# Reading a nanobody interface with ModE, edit by edit

The target is the DNA-binding domain of ModE from Pseudomonadota: MKTSARNQLSGKVSAVHKGAVNDEIELEIASGVRIVATITAESTKRLGLAVGKEAVALIKASSVIVGVPDPDILLSARNQLAGTVSGIRIGAVNAEVSIGLAQGGEIVAIITNDSVTSLGLVQGGAAVAIFKASSVLLAARA

The starting binder is a nanobody: QVQLQESGGGLVQAGGSLRLSCAASGYLTKKAIMAWYRQAPGKEREFVAAISYAGRTQYADSVKGRFTISRDNAKNTVYLQMNSLKPEDTAVYYCAAQDIIDSELYEYWGQGTQVTVSS

The site spans a target strand and loop at I88 to A92, a helix from N113 to L119, and the stretch from G120 to A126 that follows it. The nanobody meets it with its three CDR loops and part of its framework. Numbering runs sequentially along each chain, not by an antibody scheme.

Every structure and outcome here is a computed prediction, with no experiment behind it. Each candidate makes one edit to the binder and is compared with the reference, the best design so far.

## CDR1 and CDR3 around the target helix

Q: Binder I33 rests against target G120 and V122. Does I33->W favour binding or disfavour it?

A: It strongly disfavours predicted binding. The candidate has no reliable placement on the target, perhaps because tryptophan is too bulky to lie against this loop.

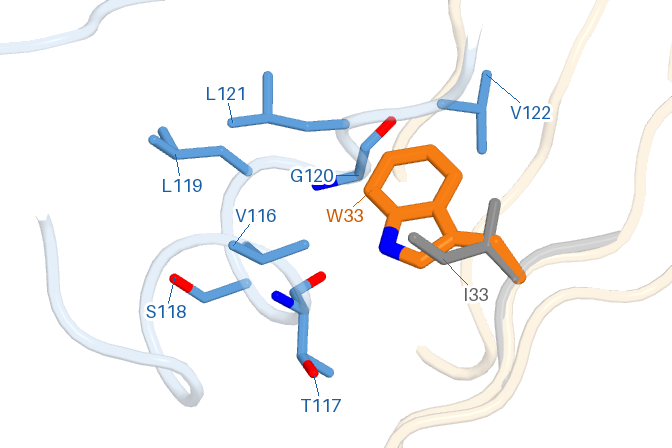
I33->W is laid onto the reference pose beside target V116 to V122, with the old side chain gray, the new one orange and target residues blue. In every panel, a dashed line is a polar contact in that particular model; some don't hold up in repeat predictions, and the text doesn't count them.

Q: Binder I100 nestles against target I90 and V116. Before I order I100->Y, does it hurt binding?

A: Yes, predicted binding suffers badly, and the binder's position becomes uncertain. This aliphatic patch probably cannot accommodate tyrosine's long ring and polar tip.

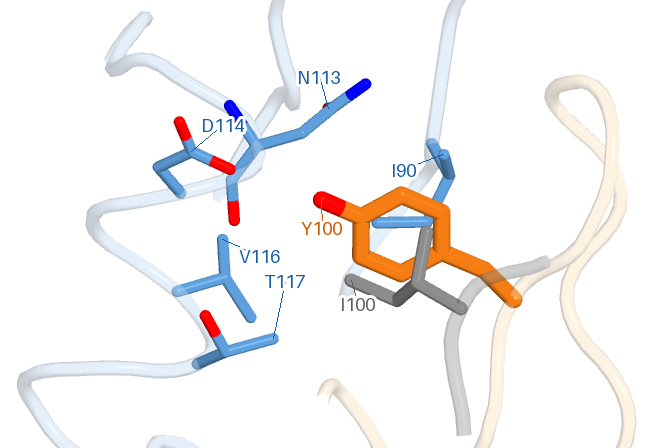
I100->Y is shown with target I90, N113, V116 and T117.

Q: Binder S103 touches target A92 and hydrogen-bonds to its backbone. Does S103->D make the binder stick better?

A: No, modelled binding is far worse, with no convincing complex. Aspartate may force a larger, charged group against backbone that offers it little compensation.

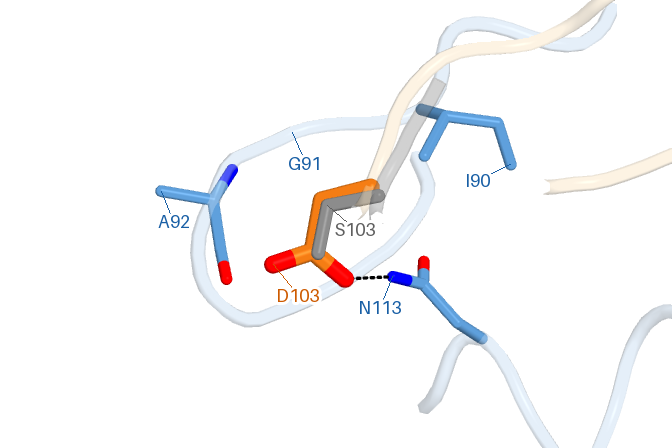
S103->D is shown with target I90, G91, A92 and N113.

Q: Binder K31 forms a salt bridge with target D114 and leans on T117. Would K31->I bind better or worse than the reference?

A: Far worse, in the prediction. No dependable pose emerges. Isoleucine cannot pair with the helix's aspartate, and losing that attraction is a likely cause.

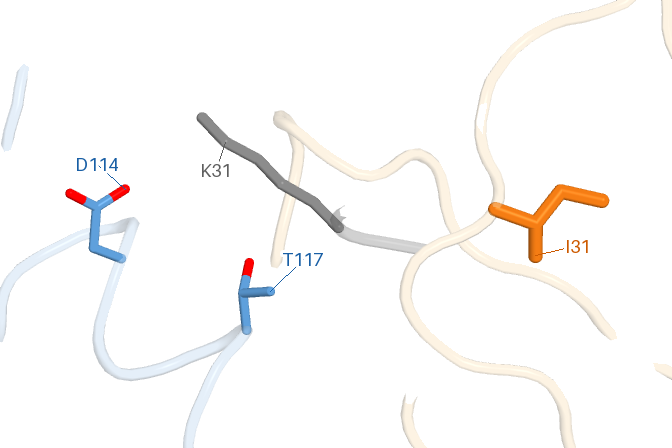
K31->I is overlaid on the reference pose near target D114 and T117.

## CDR2 along the target backbone

Q: Binder Q58 hydrogen-bonds to the backbone of target G120 and A126. Does Q58->L favour binding or disfavour it?

A: It heavily disfavours modelled binding, leaving the interface unresolved. Leucine is close to glutamine in size but has no amide, which suggests that polar contact matters here.

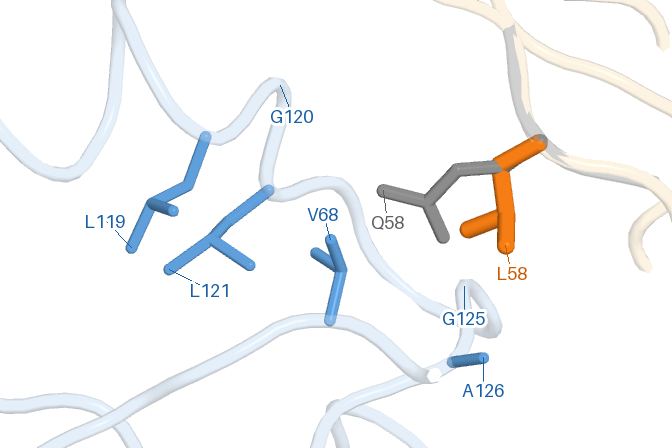
Q58->L is overlaid on the reference pose near target V68, G120, G125 and A126.

Q: Binder S52 only grazes target T117. Would ordering S52->F mean giving up some binding?

A: Yes, predicted binding suffers. The candidate cannot be placed with confidence, possibly because the gap beside the helix is too narrow for a phenyl ring.

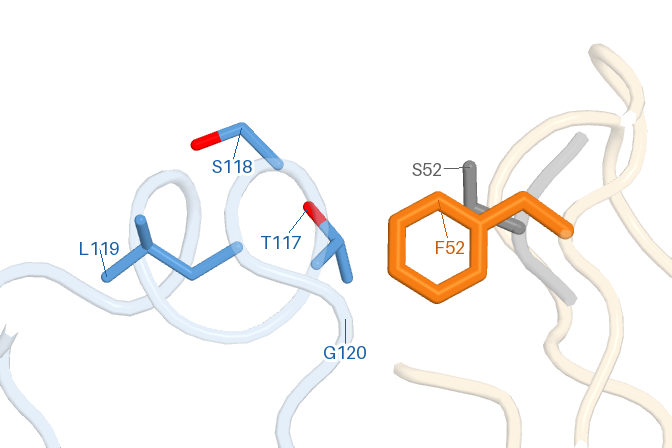
S52->F is shown with target T117 to G120.

## The rim and the backbone contacts

Q: Binder E107, in CDR3, has no lasting contact with the target. Does E107->L make the binder stick better?

A: Yes, it improves predicted binding, and this candidate becomes the reference. Leucine makes no consistent contact either, so the contacts do not explain the gain.

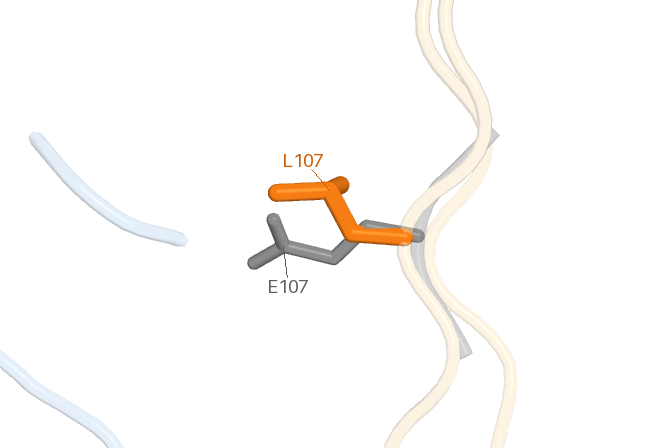
E107->L is shown with no target residue close enough to draw.

Q: Binder Q58 bonds to the backbone of target G120 and A126 and now also rests on G125. Would Q58->I bind better or worse than the reference?

A: Much worse, as modelled. Isoleucine touches target V68, G120 and A126, but the hydrogen bonds vanish, and binder S103 loses its packing against target A92. Nonpolar contact seems a poor substitute for the amide.

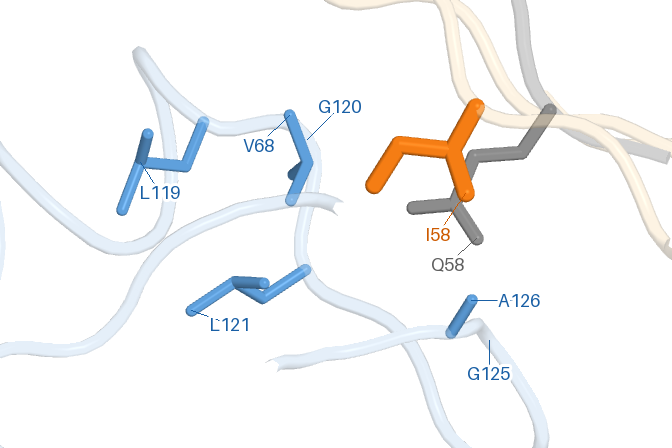
Q58->I is shown with target V68, G120, G125 and A126.

Q: In the reference, binder S103 still sits against target A92 and bonds to its backbone. Does S103->G favour binding or disfavour it?

A: Neither, the prediction suggests, so serine stays. Glycine just brushes target I90, G91, A92 and N113, and binder Q98 no longer presses on target V122. The serine hydroxyl appears dispensable.

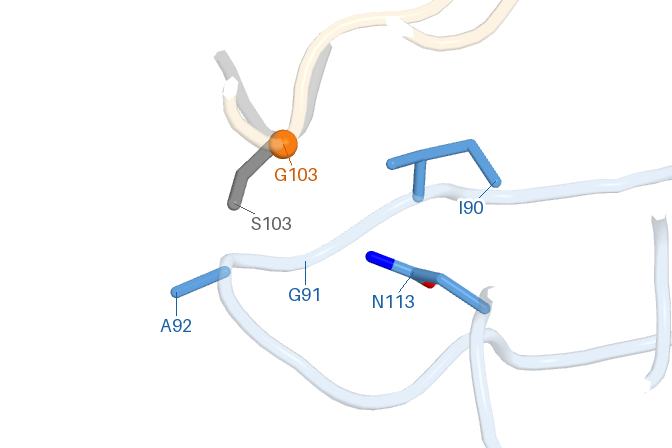
S103->G is shown with target I90, G91, A92 and N113.

Q: Binder Q58 reaches the backbone of target G120 and A126 while touching G125. Before Q58->N goes on the order sheet, does it hurt binding?

A: No, it is predicted to help, and the reference now carries N58 alongside L107. Asparagine gives up the bond to target G120, keeps the one to A126, and lies against G125 and A126. The shorter amide may fit more snugly while preserving the hydrogen bonding that leucine and isoleucine lack.

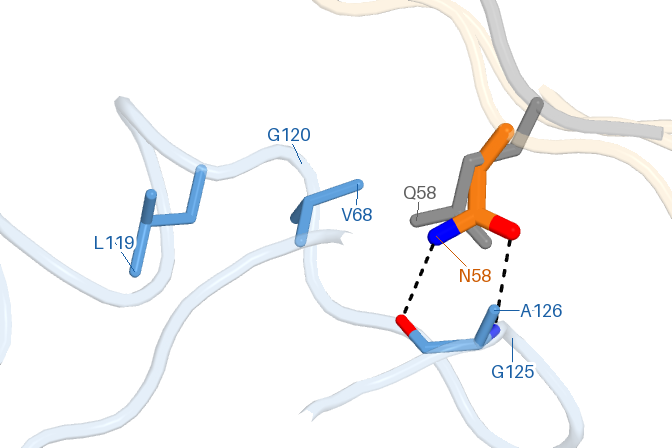
Q58->N is shown with target V68, G120, G125 and A126.

## CDR3 and the hydrophobic patch

Q: Binder L105 lies across target I88 and I90. Does L105->V tighten the binder's hold?

A: No, computed binding is far worse. Valine reaches I90 but not I88. Binder I100 also loses its packing with target V116, as does binder S103 with target A92. Leucine's extra reach may help seat the whole loop.

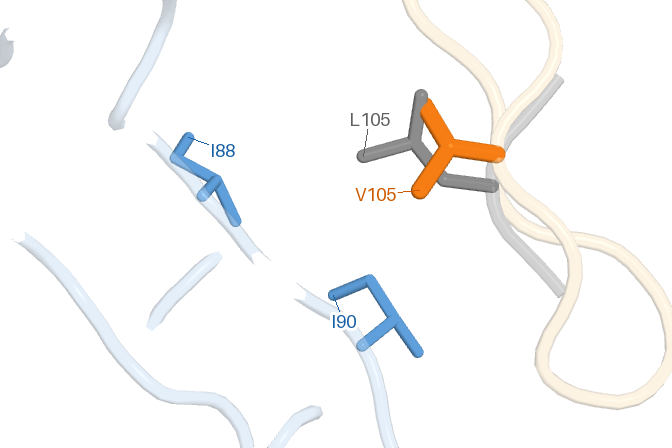
L105->V is shown with target I88 and I90.

Q: Binder D102 has no regular partner on the target. Would D102->R bind better or worse than the reference?

A: Neither: predicted binding is about the same, and aspartate stays. Arginine finds no steady partner either, which probably explains why reversing the charge matters so little.

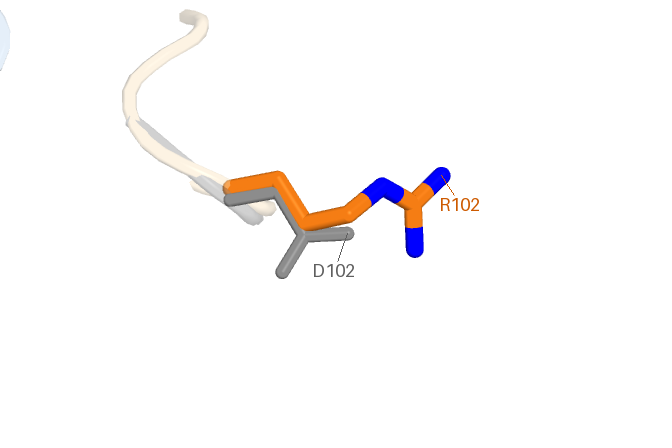
D102->R is shown with no target residue within drawing range.

Q: Binder I100 bridges target I90 and V116. Does I100->T favour binding or disfavour it?

A: It disfavours predicted binding. Threonine loses V116 and only skims I90, so it is probably too small and polar. Together with the tyrosine result, this suggests a patch suited to a medium-sized aliphatic side chain.

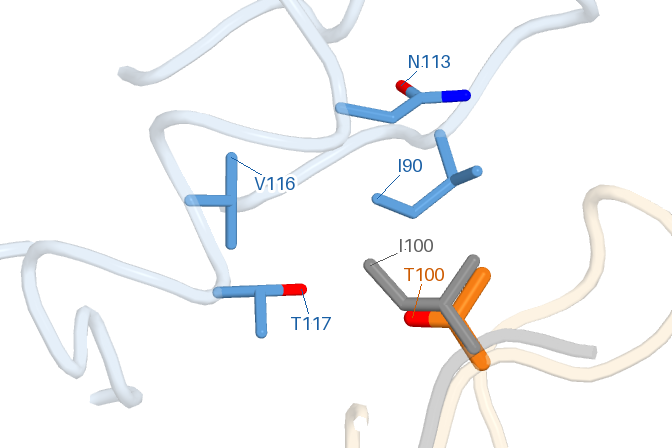
I100->T is shown with target I90, N113, V116 and T117.

## The helix and its neighbouring loops

Q: Binder S52 lightly touches target T117, S118 and G120. If I order S52->T, will binding suffer?

A: No, modelled binding improves, and T52 joins L107 and N58 in the reference. Threonine makes the same faint contacts, so they offer no clear explanation. Its added methyl might fill a little space where phenylalanine is too large.

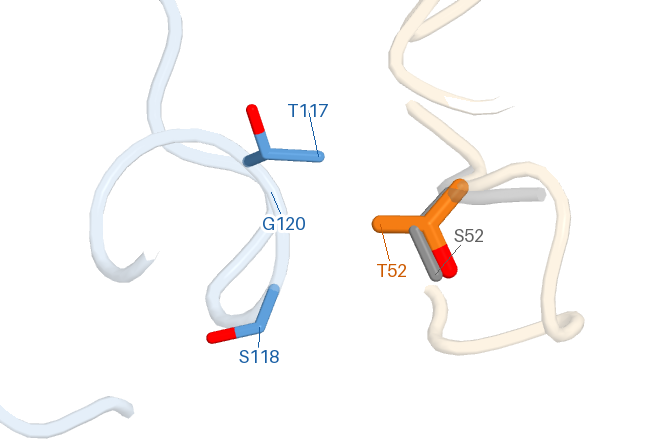
S52->T is shown with target T117, S118 and G120.

Q: Binder S103 retains its contact and backbone hydrogen bond with target A92. Does S103->A make the binder stick better?

A: No, predicted binding stays roughly where it is, and the reference is unchanged. Alanine touches A92 without the hydrogen bond. With glycine also tolerated and aspartate rejected, being small and uncharged seems to be what counts.

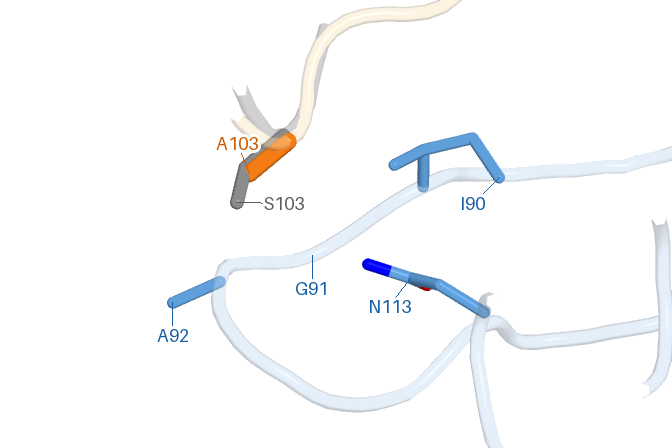
S103->A is shown with target I90, G91, A92 and N113.

Q: Binder I33 still sits against target G120 and V122. With T52, N58 and L107 in place, would I33->W bind better or worse than the reference?

A: Far worse, by prediction, and again no trustworthy pose appears. The edits elsewhere apparently make no extra room for tryptophan.

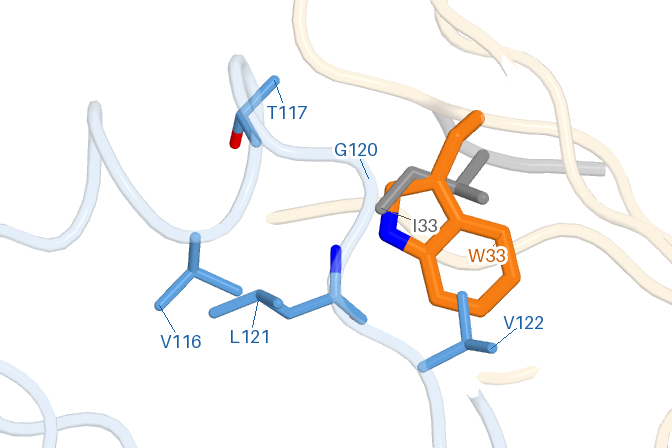
I33->W is shown with target V116, T117, G120, L121 and V122.

## The interface as a whole

The best design carries S52->T, Q58->N and E107->L: QVQLQESGGGLVQAGGSLRLSCAASGYLTKKAIMAWYRQAPGKEREFVAAITYAGRTNYADSVKGRFTISRDNAKNTVYLQMNSLKPEDTAVYYCAAQDIIDSELYLYWGQGTQVTVSS

Its predicted binding is far better than that of the start, and its interface is modelled with confidence.

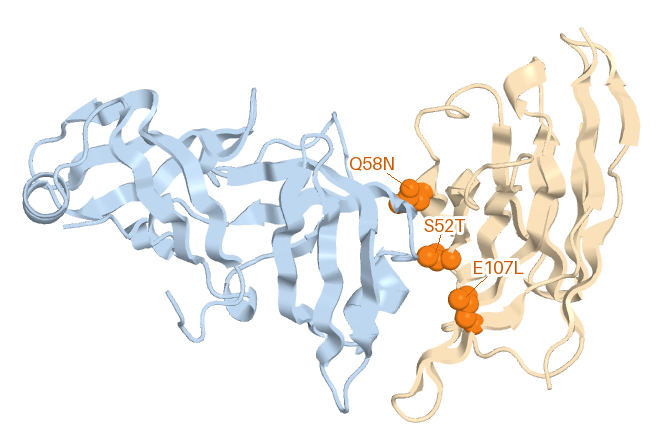
The whole final complex shows the target in pale blue, the binder in pale orange and the side chains that differ from the start as orange spheres.

What does this target want from a binder? The predictions favour well-sized aliphatic side chains on its nonpolar surfaces: binder I33 on target G120 and V122, binder I100 on target I90 and V116, and binder L105 on target I90. They also favour a positive charge at binder position 31, opposite target D114, and an amide at binder position 58, preferably asparagine, for the backbone of target A126.

Binder Y37, R56 and Q98 add hydrogen bonds to the target backbone, and binder F47 covers target V122, G124 and G125, though no candidate probes their importance.

Elsewhere on the binder, the predictions prefer threonine at 52, a small neutral residue at 103 and, for unclear reasons, leucine over glutamate at 107, while 102 accepts either charge. They argue against bulky aromatics at 33, 52 and 100, smaller side chains at 100 and 105, aspartate at 103, and nonpolar replacements at 31 and 58.